Side-chain substitutions in a minibinder designed against YbeY

The target was YbeY from Pseudomonadota, an endoribonuclease involved in ribosomal RNA maturation. Its site comprised a group of strands, an adjacent helix and an extended loop, and the starting design was a helical minibinder of 69 residues. All structures and outcomes were computed, so each change in binding is a prediction and not a measurement.

Target sequence: MHLILNNFKSSKFIKLSKAEILNIVEEVLKTVEYKFTKNHQLNLSFVSSEEMKLLNKTYRNKDKPTNVLSFEMPKNFPVGDEKTLIGEIALCEEIIYEESKKYKKIFENRLKHMIIHGLLHLIGFDHVNKDEGNKMESVEKKIMKSISAGDPY

Starting design: MLDELREVLARLRRLHAASGGRDEEARRKIALVEQAIEYLEPASGGDDPNAMGAAYFMLREIRAFLASR

Computed backbone of the complex, before any changes:
């Protein structure tokens, strides 16, 4: 599959390579048995706090920034080159960095957790109720352990 | 959103024409923006929040592309 990273090179805090991020994405998809091909694509966009607040207000009706948002690709929305776009994940590096300090987590591990979390939401996991939230957290913990990124909770 | 897509489309067309029709990346982006405008036209679908989100990220990518030229 293809991974597209937007504003990745301008990051102040990220030390992960594109290959490492792709490996995490594939580990998530394999763990939950989401079938993907070489034509599948995922986009990750790194956004400022201000842009994240705008996105959260405009598309989630919440007037505050957040760490990660996931945008499912609508059916038949134009995507070039015969690709199947799984969707877009917006990540706020600034908020993820602040949270890593607040929760005393290594930044890269908090970032990995937010990528996993955003991808699970994108492919249909949810924490609207207790049972779905517990299932999602269990999958997150399993994947985080398999990549040696610590306990996210 | 449609007004913003039409604005970047005009900019892409000017860029492509200035290259003598040789900027293939601009040409591909023109096609994508034209299709997005058709998708979002009120007569064909109205305001789908997922489509509006997809268009937002398309605009973001196109604006970055235009700034790099």
């Amino acid at each position: 599959m293809h991974l597209i990273l937007n504003n990745f090179k301008s990051s102040k805090f990220i030390k992960l390579s594109k290959a490492e991020i792709l490996n995490i994405v594939e580990e998530v998809l394999k763990t939950v048995e989401y079938k993907f091909t070489k034509n599948h694509q995922l986009n990750l966009s790194f956004v400022s706090s201000e842009e994240m607040k705008l996105l959260n207000k405009t598309y989630r009706n919440k007037d505050k920034p957040t760490n990660v948002l996931s945008f499912e690709m609508p059916k038949n929305f134009p995507v070039g080159d015969e690709k199947t776009l799984i969707g877009e994940i917006a990540l706020c590096e600034e908020i993820i960095y602040e949270e890593s300090k607040k929760y005393k987590k290594i930044f890269e591990n908090r970032l990995k957790h937010m990528i996993i979390h955003g991808l699970l939401h994108l492919i249909g996991f949810d924490h609207v109720n207790k049972d779905e939230g517990n299932k999602m957290e269990s999958v997150e913990k399993k994947i985080m352990k398999s990549i040696s990124a610590g306990d996210p909770y | 959103m449609l007004d913003e897509l039409r604005e970047v489309l005009a900019r892409l067309r000017r860029l492509h024409a200035a290259s003598g029709g040789r900027d293939e990346e601009a040409r591909r982006k023109i096609a994508l923006v034209e299709q997005a405008i058709e998708y979002l036209e009120p007569a064909s679908g109205g305001d789908d929040p997922n489509a509006m989100g997809a268009a937002y990220f398309m605009l973001r990518e196109i604006r970055a592309f235009l700034a790099s030229r």

On the target, the strands presented S45, F71 and E88, the helix E51, L55, Y59 and R60, and the loop E72 to V79. The binder met the loop with its second helix and ran its third across the site. Each candidate was made from, and compared with, the working design, meaning the best so far. Substituted residues always belong to the binder.

1. The first candidate combined D48H, A54K and F57Y. D48 had grazed target P74, A54 had rested on target M73, P74 and F77, and F57 had lain against target S45, L55, F71 and E88. The combination was predicted to be deleterious, and no reliable binding arrangement emerged. Added polarity at largely nonpolar contacts may have been responsible.

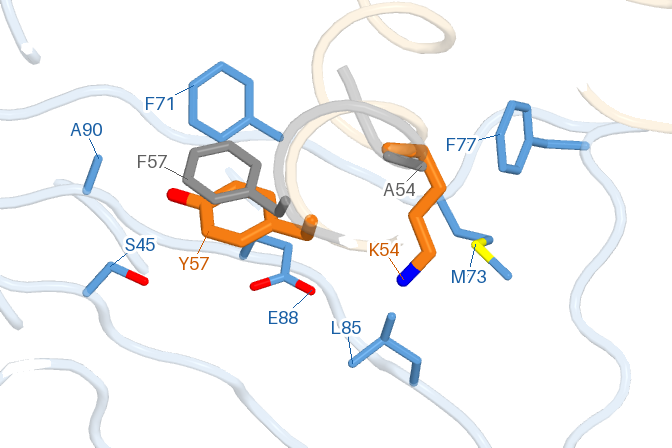
F57Y and A54K near target S45, F71, M73, F77 and E88, with old side chains gray, new ones orange and target residues blue. Throughout, dashed lines are the polar contacts of just the one model drawn; the text goes by what most predictions agree on, which may be fewer bonds.

2. Y39E, A54S and F57H were introduced together. Y39 had hydrogen-bonded to the backbone of target K75 and leaned on N76 and F77, while A54 and F57 faced the target's loop and strands. The modelled interface deteriorated severely, leaving the binder's position uncertain. All three replacements were more polar, which probably suited these surfaces poorly.

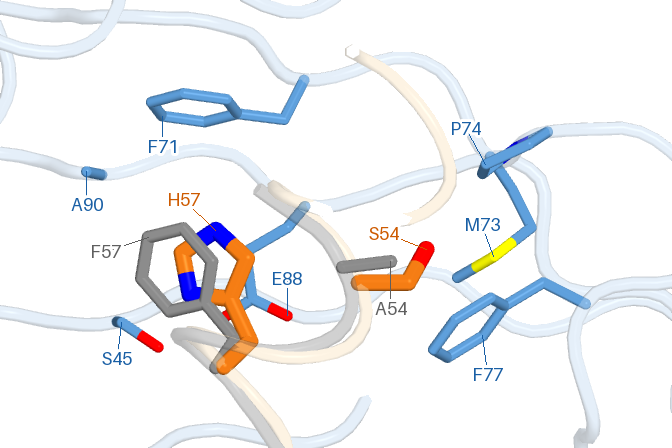
F57H and A54S, overlaid on the earlier pose, near target S45, F71, M73, F77 and E88.

3. N50Y, Y56Q and M58F altered the third helix. N50 had touched target P74, Y56 had contacted target L55 and hydrogen-bonded to E51, and M58 had met target F77. The predicted effect was deleterious, without a dependable model of the complex. Added bulk at 50 or loss of the ring at 56 could have contributed.

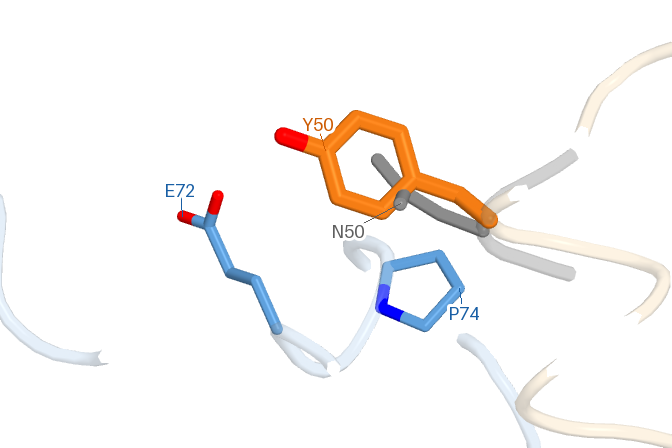
N50Y, overlaid on the earlier pose, beside target E72 and P74.

4. N50W, A51N and R60M replaced binder residues that had, respectively, touched target P74, touched target F77 and formed a salt bridge with target E51. The modelled interface deteriorated and its geometry became doubtful. Methionine could not preserve the salt bridge, although that loss was not separable from the other changes.

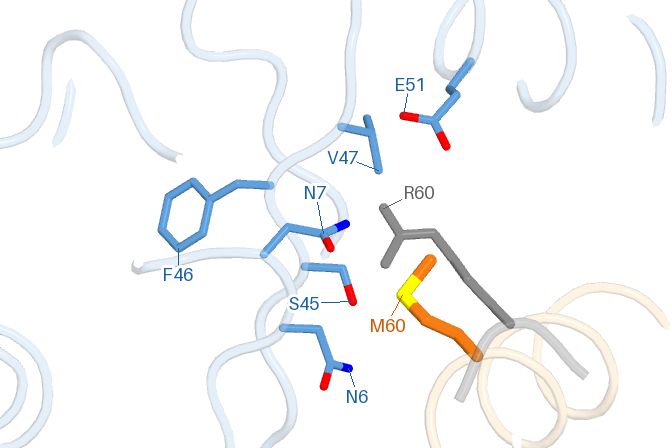
R60M near target N6, N7, S45, V47 and E51.

5. E4D, N50D and A54F came next. E4 had made no persistent contact, whereas N50 and A54 had adjoined target P74. Together they were predicted to be neutral. D4 stayed clear of the target, and D50 formed a salt bridge with target R60 but approached the like-charged E72. F54 spread across the target loop and reached L85, G87 and E88. There was evidently room for a ring at 54, though gains and costs may have cancelled.

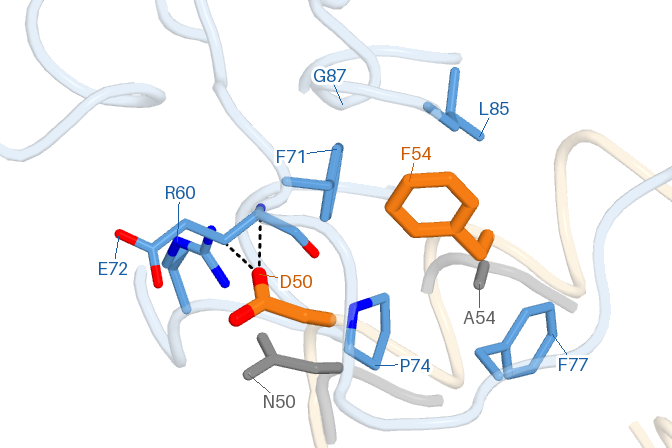
A54F and N50D near target R60, F71, E72, P74, F77 and L85.

6. F57K alone replaced the ring lying against target S45, L55, F71 and E88. It was predicted to be deleterious, and the binder could not be placed with confidence. Although lysine might have paired with target E88, the position appeared to need a flat, nonpolar side chain.

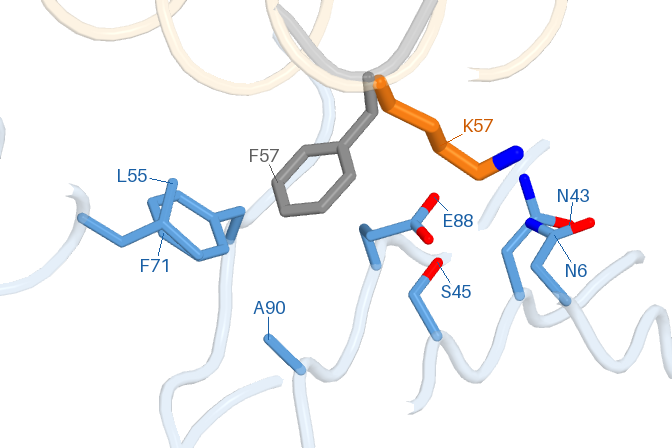
F57K, overlaid on the earlier pose, near target S45, L55, F71 and E88.

7. D47R reversed the charge of a binder loop residue that had no sustained target contact. The modelled interface was essentially unchanged. Arginine also stayed off the target, which probably explained the indifference.

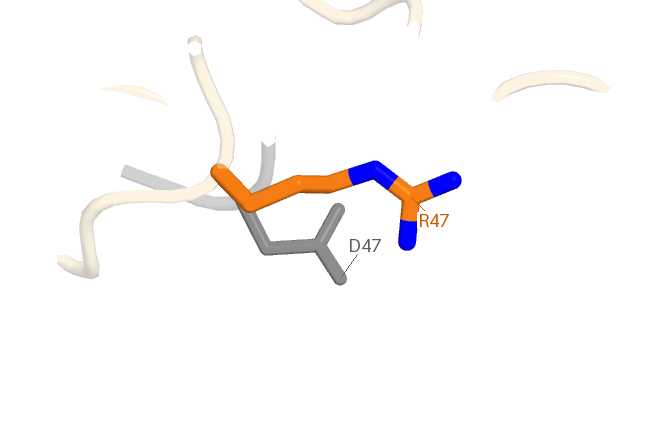
D47R, with no target residue near enough to be drawn.

8. Q35S, Y39F and R60K changed the binder's contact with target P78, its hydrogen bond to the backbone of target K75 and its salt bridge with target E51. The set was predicted to be neutral. S35 still met P78, F39 lost the hydrogen bond but lay on target P74 and F77, and K60 kept the salt bridge. Binder Y56 gained contact with target Y59, while binder N50 left P74. Retaining the ring and the charge seemed sufficient.

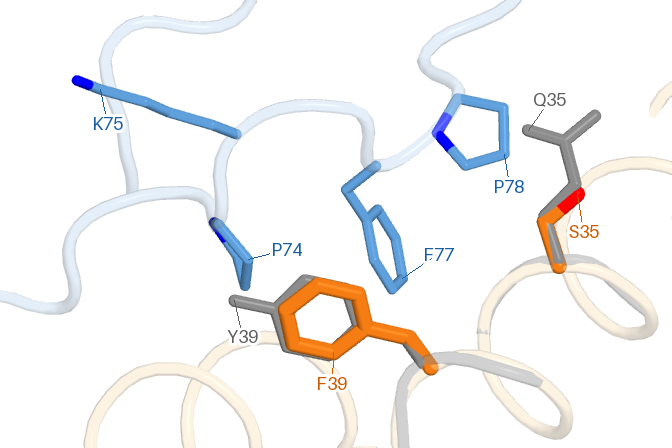
Y39F and Q35S near target P74, K75, F77 and P78, with the old binder overlaid on the new pose.

9. Q35A shortened a side chain that had rested on target P78. The predicted effect was neutral. Alanine maintained the contact, suggesting that the glutamine amide contributed little.

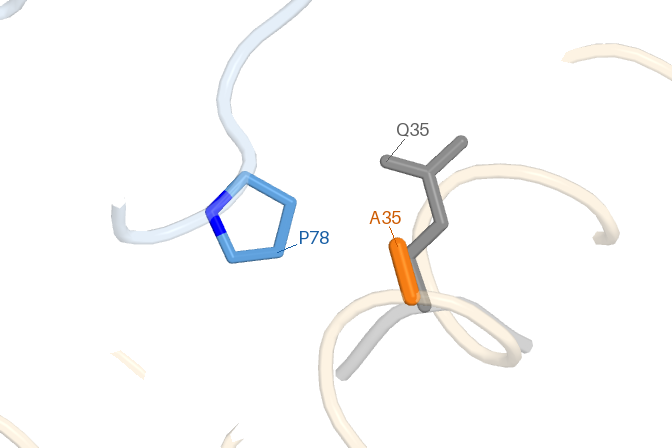
Q35A beside target P78.

10. Y39S, A54M and Y56E altered binder residues facing target K75 to F77, the patch around target M73, and target E51 and L55, respectively. The modelled interface deteriorated, and no trustworthy placement was found. Both tyrosine rings were gone, and the new glutamate may have been repelled by target E51.

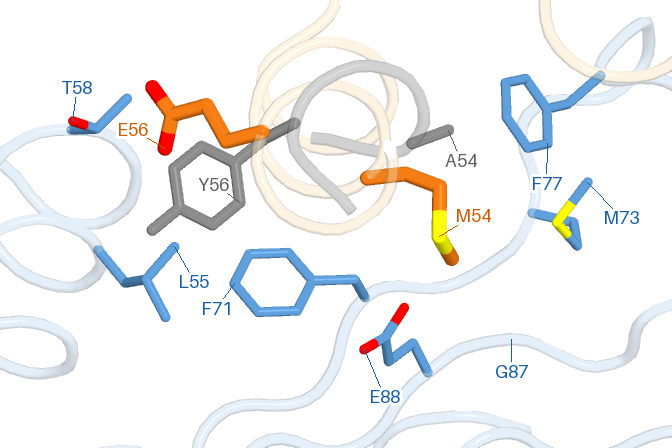
A54M and Y56E near target L55, T58, F71, M73, F77 and E88.

11. Q35S was tested alone at the contact with target P78. The modelled interface neither improved nor deteriorated appreciably. Serine touched the proline as alanine had, again implying that side-chain length mattered little there.

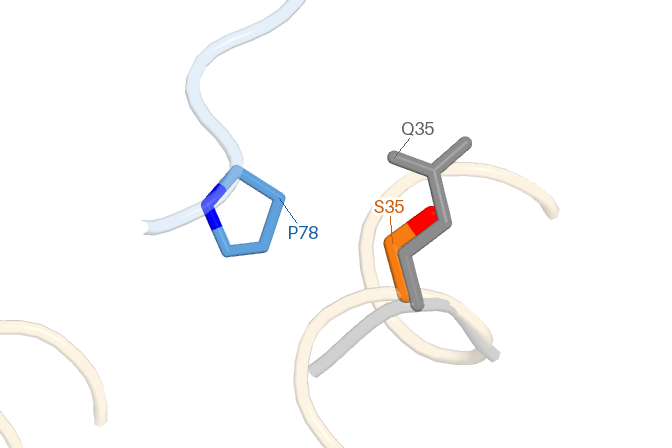
Q35S beside target P78.

12. A51V, A54L and F57G enlarged the alanines adjoining target F77 and removed the ring adjoining target F71 and L55. This candidate was predicted to be deleterious, with an ill-defined binding geometry. Glycine probably left a void and destabilized the helix, though the larger side chains may also have fitted poorly.

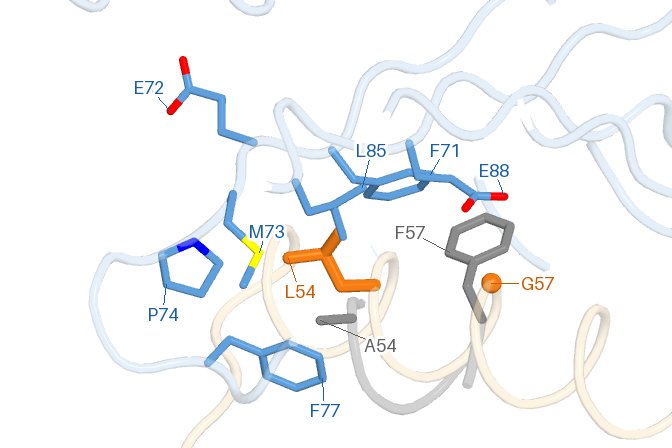
A54L and F57G near target F71, M73, P74, F77, L85 and E88.

13. N50Q lengthened the amide side chain next to target P74. It was predicted to be neutral. Glutamine kept that contact and hydrogen-bonded to target E72, perhaps gaining little because the bond competed with water.

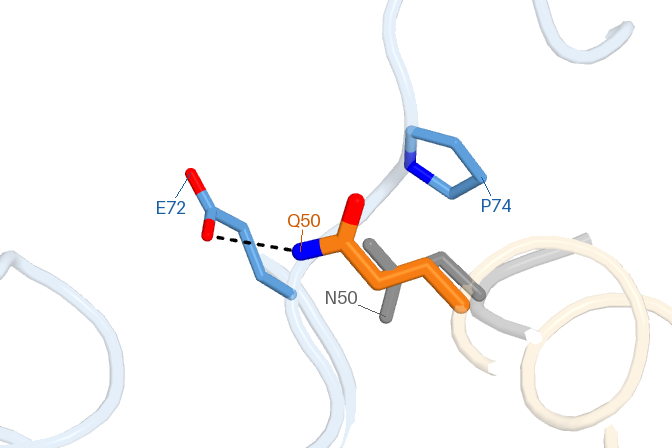
N50Q beside target E72 and P74.

14. N50W placed an indole at the same contact with target P74. The modelled interface deteriorated, and the binder's orientation was left in doubt. Since asparagine, aspartate and glutamine had been accommodated, bulk was the likely difficulty. This substitution could have sufficed to explain candidate 4.

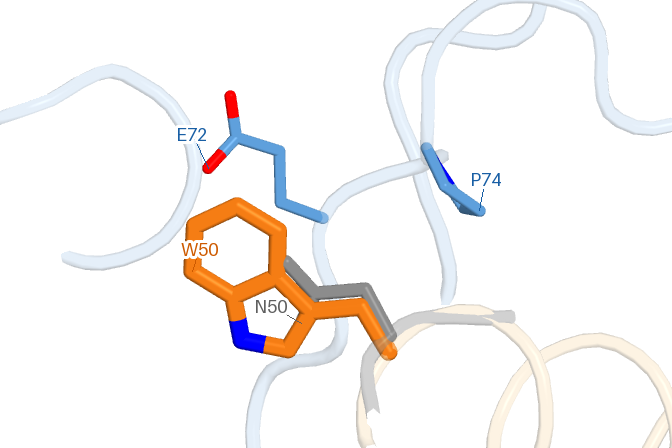
N50W beside target E72 and P74.

15. F57Y added a hydroxyl to the ring contacting target S45, L55, F71 and E88. Even this was predicted to be deleterious, yielding no convincing complex. The recess presumably lacked room or a suitable partner for the polar group, which may also have accounted for candidate 1.

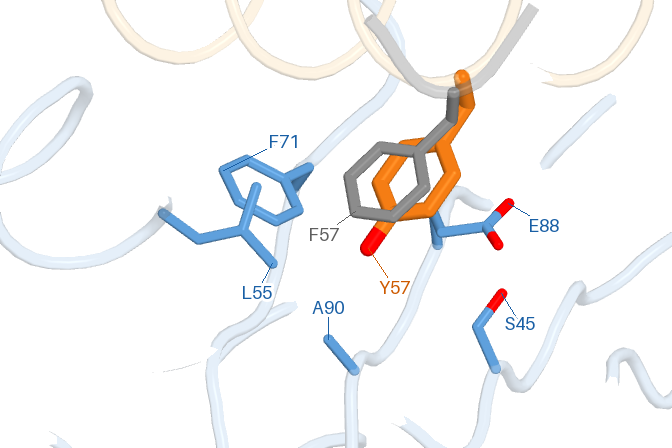
F57Y near target S45, L55, F71, E88 and A90.

16. A54H, M58R and R60K were combined. A54 had rested on target M73, P74 and F77, M58 had touched target F77, and binder R60 had paired with target E51. The combination was predicted to be beneficial and became the working design. H54 hydrogen-bonded to the backbone of target F71 and E72 and extended to G87 and E88. R58 formed a salt bridge with target E88, and K60 retained the one with E51. Binder N50 shifted from target P74 to F71 and the E72 backbone, while binder A51 gained P74. Histidine plausibly filled space while satisfying backbone groups, and arginine complemented an acidic residue, but neither contribution was isolated.

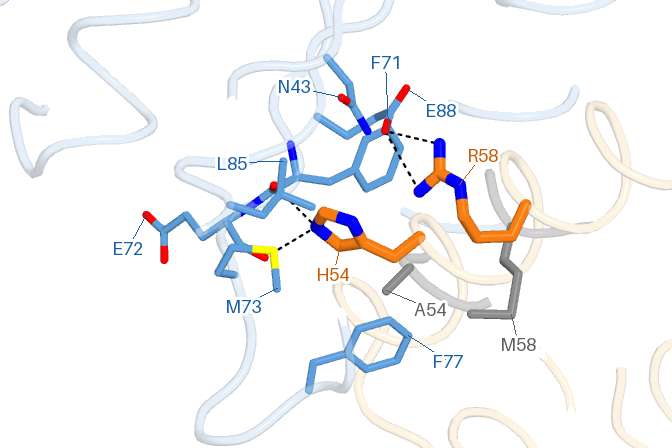
A54H and M58R near target F71, E72, M73, F77, L85 and E88.

17. F57Q, made in the new working design, exchanged the ring on target S45, L55, F71 and E88 for an amide. The predicted effect was strongly deleterious, and no credible bound arrangement remained. The neighbouring polar contacts apparently could not compensate for the lost nonpolar surface.

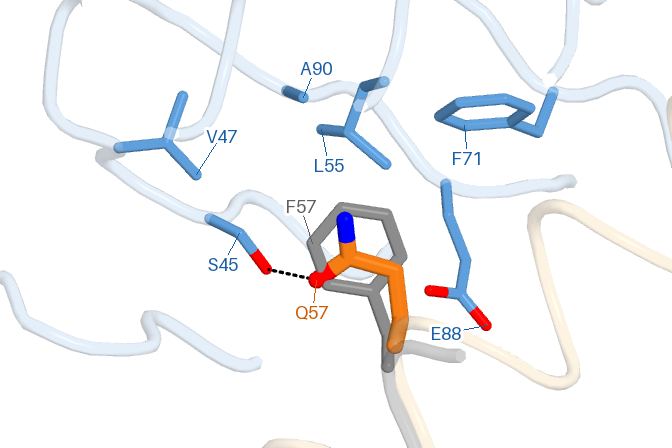
F57Q near target S45, V47, L55, F71 and E88.

18. A36I enlarged a residue of the second helix that had only brushed target P78. The modelled interface improved greatly, and the substitution was retained. Isoleucine sat against both target F77 and P78, probably filling a hydrophobic gap that alanine had left open. Binder E61 also came near target E88, a like-charge approach that did not prevent the predicted gain.

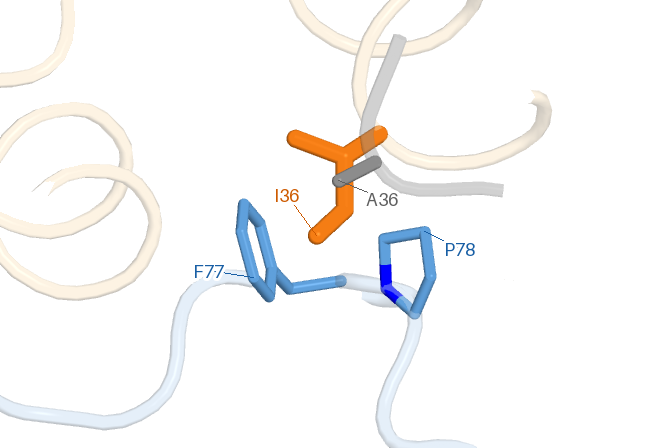
A36I beside target F77 and P78.

The best design overall carried A36I, A54H, M58R and R60K. Its interface was modelled with confidence and was predicted to be much better than that of the starting design.

Final design: MLDELREVLARLRRLHAASGGRDEEARRKIALVEQIIEYLEPASGGDDPNAMGHAYFRLKEIRAFLASR

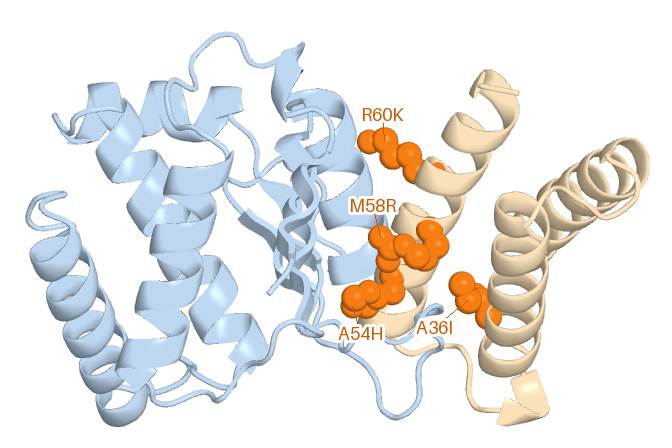
The final complex, with the target pale blue, the binder pale orange and side chains differing from the start as orange spheres.

For this target, the predictions favored phenylalanine at binder position 57, against target L55 and F71, and a branched hydrophobic residue at 36, against target F77 and P78. They favored histidine at 54, bonded to the target backbone, together with positive charges at 58 and 60 facing target E88 and E51, although these were supported only as a set. Aromatic rings at binder positions 39 and 56 appeared worth keeping, on evidence from combined substitutions, whereas 35 and 47 tolerated the changes tried. The predictions argued against bulky aromatics at 50 and against every replacement tested at 57, even tyrosine.